# Editing an antibody against a BrnT family toxin

The target is a BrnT family toxin from Pseudomonas. Its site combines a helix near the C-terminus with neighboring strands and loops.

Target sequence: MSLADAEPVFYDEAALTLQDHDHGEERWVIMGADAKGRILVVAYTYRDPNFVRIISTRLASKNERRQYLEV

Starting antibody Fv: VH: QVQLKQSGPGLVQPSQSLSITCTVSGFSLSSSIIHWVRQSPGKGLEWLGLIFGSFTPSYSPAFISRLSISEDNSKSQVFFKMNSLQADDTAIYFCARQLGLRHKGALDYWGQGTSVTVSS VL: DIVMTQSQKFMSTTVGDRVSITCKASQNIRSLLAWYQQKPGQSPKLLIYSASTRYTGVPDRFTGSGSGTDFTLTISNMQSEDLADYFCQQSYRNSSLTFGGGTKLEIK

Computed backbone of the complex, before any changes:
Amino acid sequence: MSLADAEPVFYDEAALTLQDHDHGEERWVIMGADAKGRILVVAYTYRDPNFVRIISTRLASKNERRQYLEV
Amino acid sequence: QVQLKQSGPGLVQPSQSLSITCTVSGFSLSSSIIHWVRQSPGKGLEWLGLIFGSFTPSYSPAFISRLSISEDNSKSQVFFKMNSLQADDTAIYFCARQLGLRHKGALDYWGQGTSVTVSS
Amino acid sequence: DIVMTQSQKFMSTTVGDRVSITCKASQNIRSLLAWYQQKPGQSPKLLIYSASTRYTGVPDRFTGSGSGTDFTLTISNMQSEDLADYFCQQSYRNSSLTFGGGTKLEIK
Repeated sequence: MSLADAEPVFYDEAALTLQDHDHGEERWVIMGADAKGRILVVAYTYRDPNFVRIISTRLASKNERRQYLEV
Repeated sequence: QVQLKQSGPGLVQPSQSLSITCTVSGFSLSSSIIHWVRQSPGKGLEWLGLIFGSFTPSYSPAFISRLSISEDNSKSQVFFKMNSLQADDTAIYFCARQLGLRHKGALDYWGQGTSVTVSS
Repeated sequence: DIVMTQSQKFMSTTVGDRVSITCKASQNIRSLLAWYQQKPGQSPKLLIYSASTRYTGVPDRFTGSGSGTDFTLTISNMQSEDLADYFCQQSYRNSSLTFGGGTKLEIK
């Protein structure tokens, strides 16, 4: 899965954005849909106020997808 | 039927810890986002944090240094612990379930609340 | 943080009237706003989500409107059981929630 696949997630209005406090730095996680309809979980940090650096990307688990897809 | 039932002490001495258990039924905790919110006359409703699946819990910056949220999915329980309580932590503490993400994050079911008084 | 402001802390009304409660966000939150009803000694109850969608079981006399920064909850044909506190809540990014200070409806 490429870094380009993760970019649409940042524009998903239904995405869940969480701050991860366990790393001693400002780290974030966003869960949302990519351009192919997959639900991704993307860990990232800010390089500066205008840019993010992606740390990791994975598919959402079954339970995570259920929360996103619940109608 | 969906239910969140809260337990825990109502009277806490200053500098002590508060522990509340939120036991859920009628839905799967492992696919649900559970928030903690408190309500006081002086500050109204304040968001404290949330827990969702295997994600690291998220906390309000104002509370992160003294707040811990955890869960036991096998018991359908969420645990709330806050340390170093002071008088202005006197409030009613709620756990609440978030409606699904496609429904923009509203809290559809709330626990009954745990009234906490921090005595001097 | 996104500050939610309900400028009217108290509103007097009568049964049968139309009441409008306003909520203002400190920044554009699109339609990511919910309304709650709370009666004394009870937990908040969800009325409206996504600014204008009624939650299951909520009477159609409750209507939410607005987007961006200005939102309104309207109660048509006020009933005695509608006397309560009403709170707005933003859920921008579906986390880090903030609430309005509340508006209490009272009988005139």

All structures and binding outcomes here are computed predictions, not assay results. Numbering runs sequentially along each chain, with binder positions marked VH or VL. Each step edits the parent sequence, the best design so far, and is compared with it.

## Step 1: VH I33E/L50I/G100D

Weaker or stronger: the binder with these edits?

Prediction: Weaker. In the parent, VH I33 packs against target L16 and Q67, VH L50 meets target L18, and VH G100 grazes target Q67 and E70. Acids may suit neither greasy L16 nor acidic E70. The variant cannot be placed reliably, so its contacts are unknown.

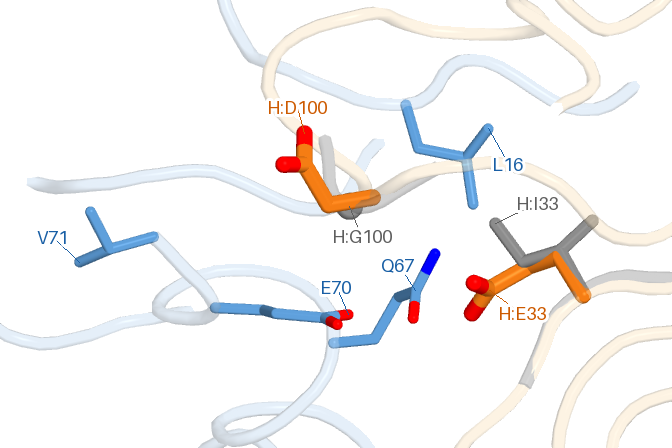
VH I33E/G100D overlaid on the parent pose near target L16, Q67 and E70, with old side chains gray, new ones orange and target residues blue. In every panel, a dashed line is a polar contact in that particular model; some don't hold up in repeat predictions, and the text doesn't count them.

## Step 2: VH I33Y/F55H/L101T

What would you expect from these replacements?

Prediction: Expect weaker binding, with an uncertain pose. VH F55 covers target L18, V29, V41 and E64, while VH L101 lies against target L16, Q67 and Y68. Smaller, more polar replacements probably cover these largely hydrophobic patches poorly, and tyrosine may crowd VH 33.

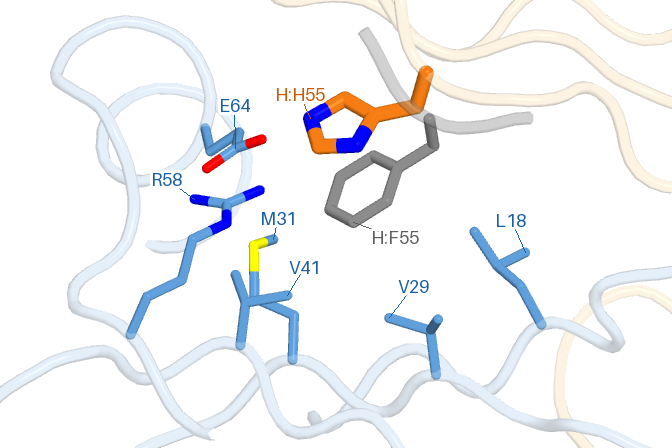
VH F55H overlaid on the parent pose near target L18, V29 and V41.

## Step 3: VH T56L with VL L32F/R93Q

Do these edits undermine what the parent does well?

Prediction: No, they improve on it greatly. VH 56 shifts its packing from target D22 to D20. VL 32, previously without a steady contact, now rests on target E13 and A14, while VL 93 gives up its backbone bond and packing with target T17.

Elsewhere, VH L101 and R102 gain hydrogen bonds to the target backbone around Y68 and L69, while VH I33, L50 and S58 lose contacts with target L16, L18 and Q19, respectively. Added nonpolar coverage and better backbone pairing may explain the gain, though no single edit can be credited. This becomes the parent sequence.

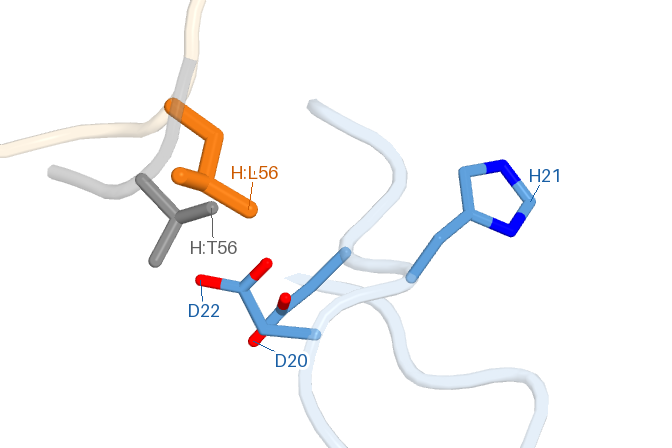
VH T56L beside target D20, H21 and D22.

## Step 4: VH S31D/L56F with VL F32L

Does this variant hold the target more tightly?

Prediction: Seemingly not; its grip loosens sharply and no dependable pose emerges. VL F32L removes the ring covering target E13 and A14, plausibly a real cost. The other edits add charge at VH S31, which meets target N63 and R66, and bulk beside target D20.

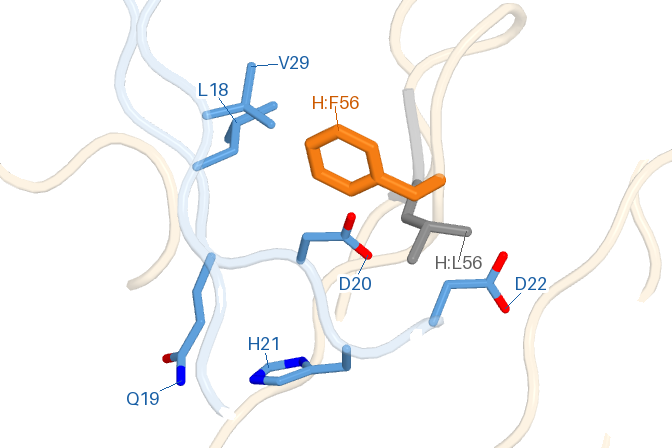
VH L56F near target D20, H21 and D22.

## Step 5: VH S32N/G100T with VL R30S

Following these edits, how does the binder compare?

Prediction: It binds far worse, without a clear pose. Serine cannot keep the salt bridge from VL R30 to target E13. VH S32 and G100 only brush target Q67 and its surroundings, but larger residues might distort their loops. The causes cannot be separated.

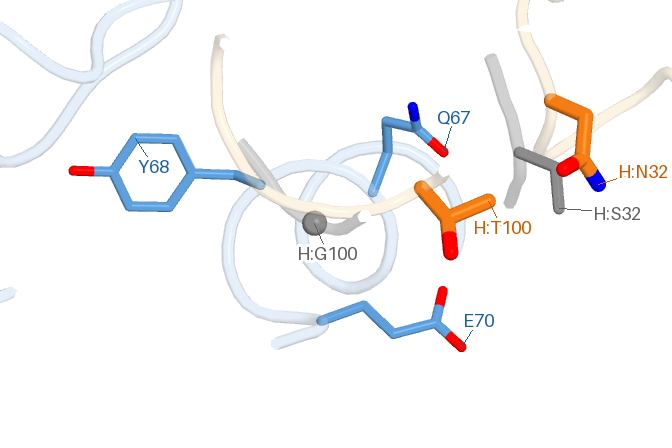
VH S32N/G100T near target Q67, Y68 and E70.

## Step 6: VH L99Y/L101F

Weaker or stronger with these aromatic rings?

Prediction: Much weaker, and the placement is unresolved. In the parent, both leucines hydrogen-bond to target Q67 through their backbones, and VH L101 packs against target L16 and Y68. Rings preserve hydrophobicity but may be too bulky for this close approach.

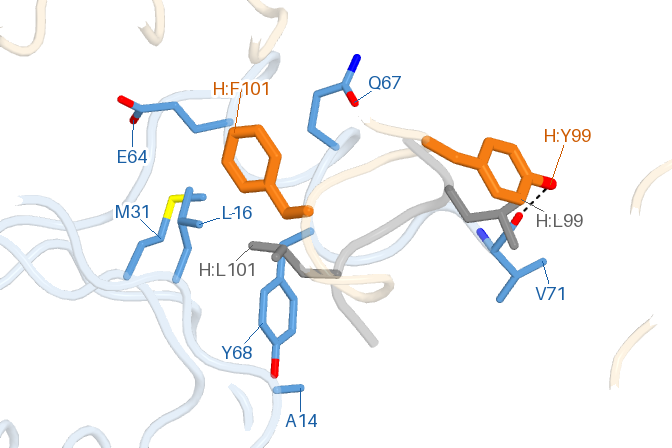
VH L99Y/L101F near target L16, Q67 and Y68.

## Step 7: VH S58G/L101D

What would you expect of this pair?

Prediction: Expect much weaker binding and no settled pose. VH S58 only skims target L18. The likelier problem is at VH 101, where a charge replaces the leucine nestled against target L16 and Y68.

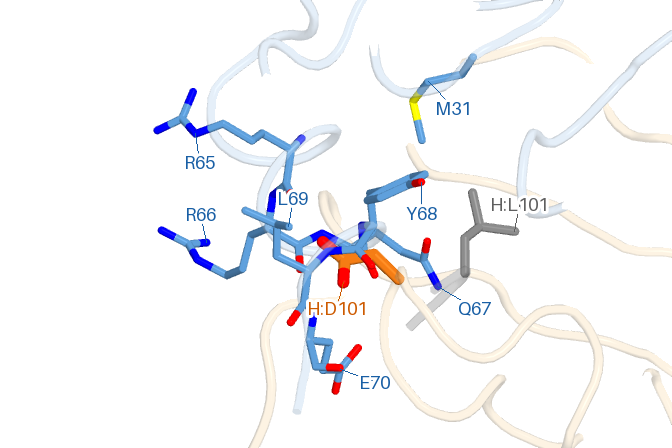
VH L101D overlaid on the parent pose near target Q67 and Y68.

## Step 8: VH F52L with VL F32I

Do these edits undermine the parent's strengths?

Prediction: Yes, severely, leaving the pose in doubt. VH F52 spans target L16, M31, E64 and Q67, and VL F32 covers target E13 and A14. Smaller aliphatic side chains probably cannot match the rings' broad faces.

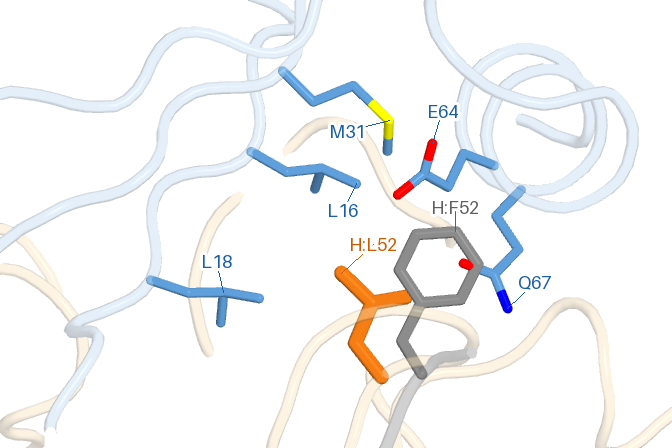
VH F52L near target L16, M31, E64 and Q67.

## Step 9: VH I33L/L56D/R102S

Is the hold on the target tighter here?

Prediction: Seemingly not; it is far looser, with no trustworthy pose. VH L56D could bring like charges together at target D20. Serine lacks the reach of VH R102 along target Y68 and L69, and VH I33L reshapes a contact with target Q67.

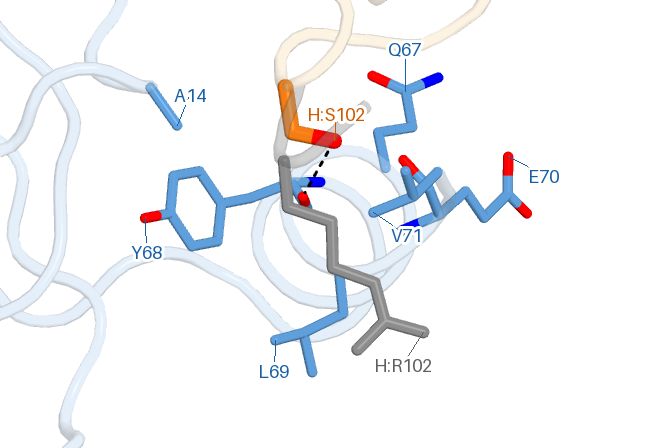
VH R102S near target Y68 and L69.

## Step 10: VH S31V/L99Q/K104H

How does this binder compare with its parent?

Prediction: It binds far worse and cannot be firmly positioned. Branched valine may fit poorly where VH S31 meets target N63 and R66. VH L99 bonds to target Q67 through its backbone and VH K104 hardly reaches target E13, so contacts say little about those edits.

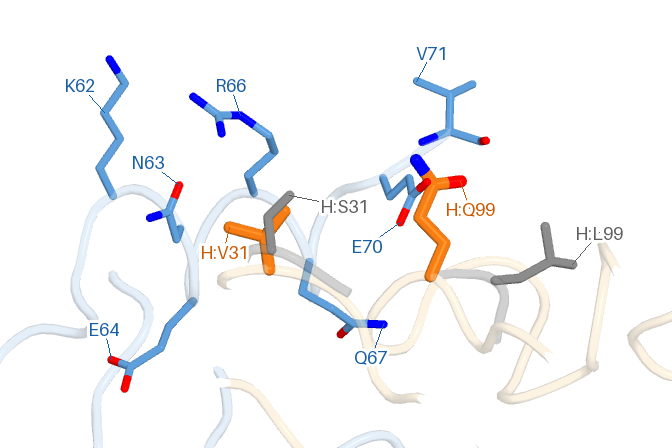
VH S31V/L99Q overlaid on the parent pose near target N63, R66 and Q67.

## Step 11: VH S31Y/L56I/S58D

Stronger or weaker after these changes?

Prediction: Much weaker, with uncertain geometry. Tyrosine may crowd target N63 and R66 at VH 31. VH L56I moves a side-chain branch beside target D20, and VH S58D introduces charge near hydrophobic target L18.

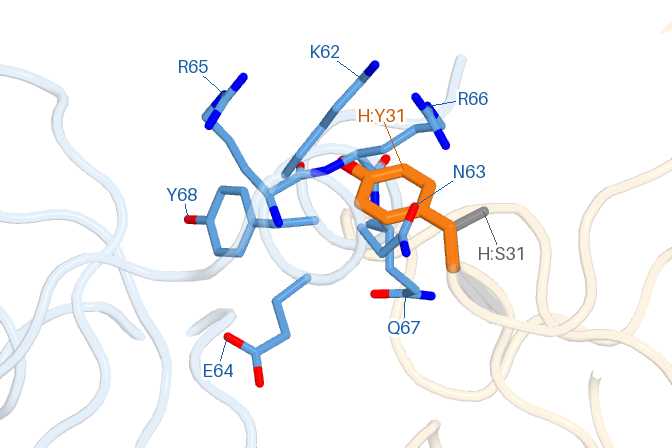
VH S31Y overlaid on the parent pose near target N63 and R66.

## Step 12: VH S30L/S31N

What would you expect from replacing both serines?

Prediction: Expect much weaker binding, lacking a reliable pose. Leucine cannot supply the hydroxyl with which VH S30 can bond to target N63. Asparagine keeps VH 31 polar but may be too large against target N63 and R66.

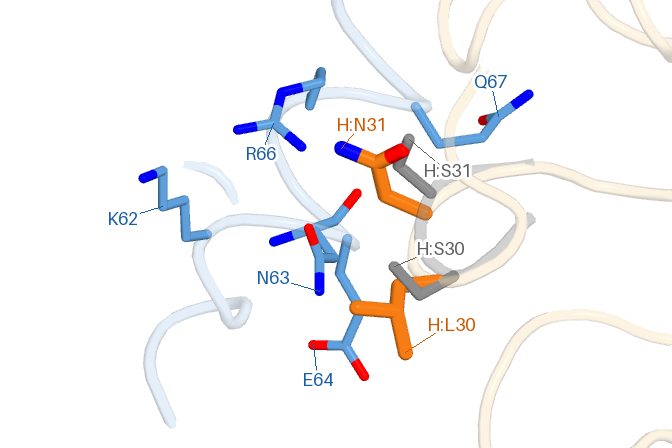
VH S30L/S31N overlaid on the parent pose near target N63 and R66.

## Step 13: VH F55H/L56I/L101T

Does this combination undermine the parent?

Prediction: Yes, greatly, and its placement is unclear. As in step 2, VH F55H/L101T probably thins hydrophobic cover over target L18, V29, V41, L16 and Y68. The effect of VH L56I beside target D20 is not isolated.

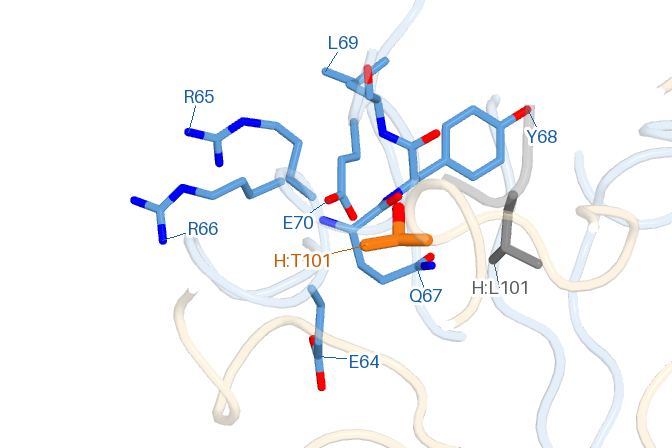
VH L101T overlaid on the parent pose near target Q67 and Y68.

## Step 14: VH I33M/R97F/G100S

Does this variant grip more tightly?

Prediction: Seemingly not; its grip weakens greatly and no firm pose appears. Phenylalanine cannot form the salt bridge from VH R97 to target E70. VH I33M and G100S may also disturb the fit around target Q67.

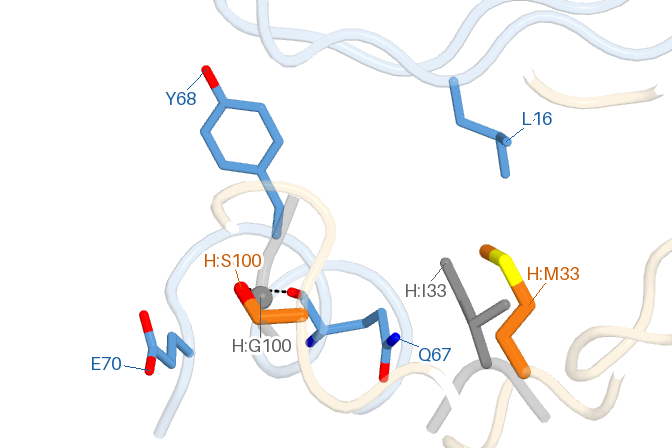
VH I33M/G100S near target L16, Q67, Y68 and E70.

## Step 15: VH S32G with VL R30G

With these glycines, how does the binder compare?

Prediction: It binds better. VH 32 still only brushes target Q67, while VL 30 loses its packing and salt bridge with target E13. VH S30 gains packing on target N63, and VH H103 stops packing on target V71.

These contacts do not readily explain the gain; perhaps glycine lets the loops settle. The salt bridge appears dispensable, which casts suspicion on the VH edits of step 5. This variant becomes the parent sequence.

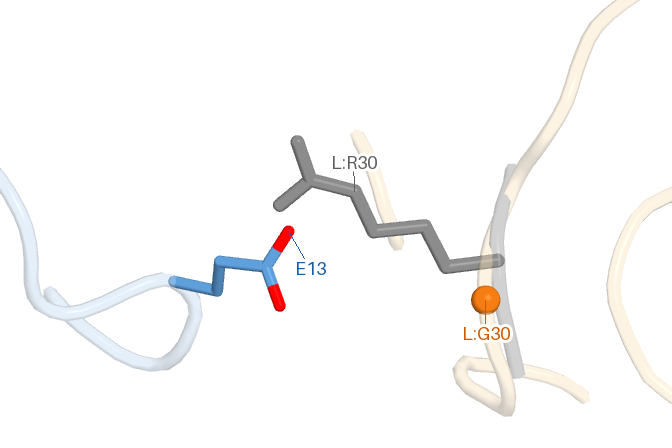
VL R30G near target E13.

## Step 16: VH L56M/G100L

Weaker or stronger with this pair?

Prediction: Much weaker, without a credible pose. In this parent, VH L56 packs along target D20, H21 and D22, and VH G100 pairs backbones with target V71. Leucine may obstruct that pairing, and flexible methionine may fit the target loop less well.

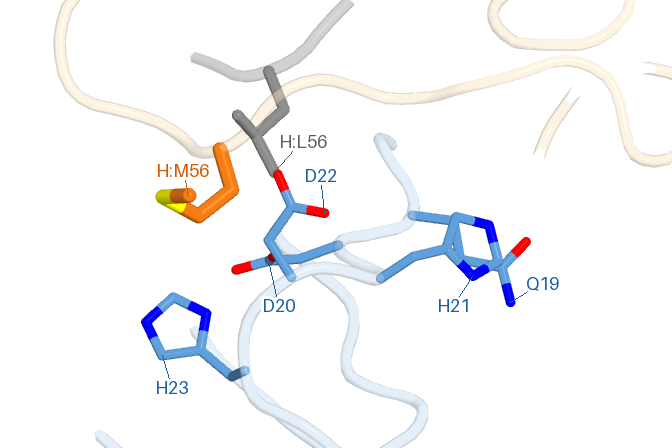
VH L56M beside target D20, H21 and D22.

## Step 17: VH L56R/S58G with VL Y92L

What would you expect from these substitutions?

Prediction: Expect much weaker binding and an unresolved pose. Arginine might seem suited to target D20 and D22, yet could sacrifice the packing of VH L56. VH S58 and VL Y92 only graze target L18 and E13, respectively, so the cause remains open.

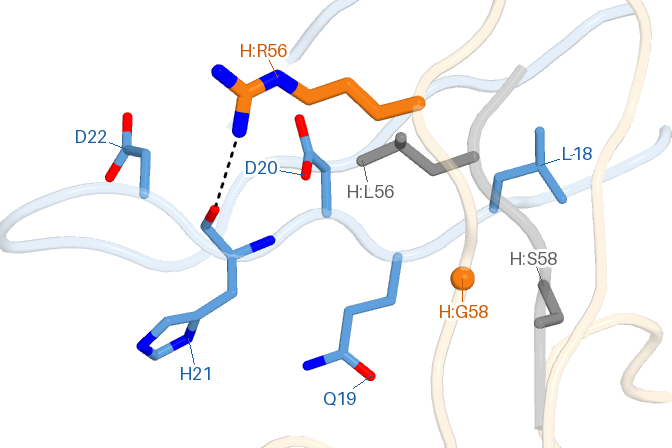
VH L56R/S58G near target L18, D20 and D22.

## What this target wants

The best design comes from step 15 and carries VH S32G/T56L with VL R30G/L32F/R93Q. Its predicted binding is far better than the start's, with moderate confidence in the interface.

Final sequence: VH: QVQLKQSGPGLVQPSQSLSITCTVSGFSLSSGIIHWVRQSPGKGLEWLGLIFGSFLPSYSPAFISRLSISEDNSKSQVFFKMNSLQADDTAIYFCARQLGLRHKGALDYWGQGTSVTVSS VL: DIVMTQSQKFMSTTVGDRVSITCKASQNIGSFLAWYQQKPGQSPKLLIYSASTRYTGVPDRFTGSGSGTDFTLTISNMQSEDLADYFCQQSYQNSSLTFGGGTKLEIK

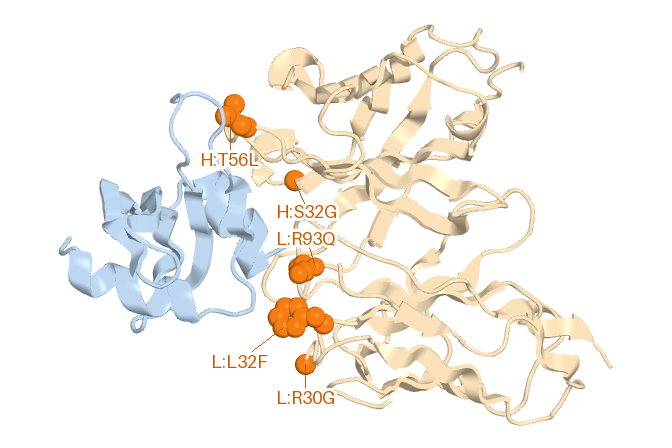
The final complex, with the target pale blue, the binder pale orange and side chains that differ from the start as orange spheres.

The predictions favor aromatic rings at VH 52 and 55 over the target's hydrophobic strand residues, and at VL 32 over target E13 and A14. They favor leucine at VH 56 along target D20 to D22, and at VH 101 against target L16 and Y68.

Near the target helix, they favor small serines at VH 30 and 31, isoleucine at VH 33 and glycine at VH 100. VH 99 to 102 supply backbone hydrogen bonds to the target's C-terminal stretch, with VH R102 also packing on target Y68 and L69. Glycines at VH 32 and VL 30 are favored as a pair.

The changes to avoid are shrinking the rings, crowding the small positions, and putting charge or polarity in place of hydrophobic contacts. Because every edit is tested alongside others, these preferences remain inferences.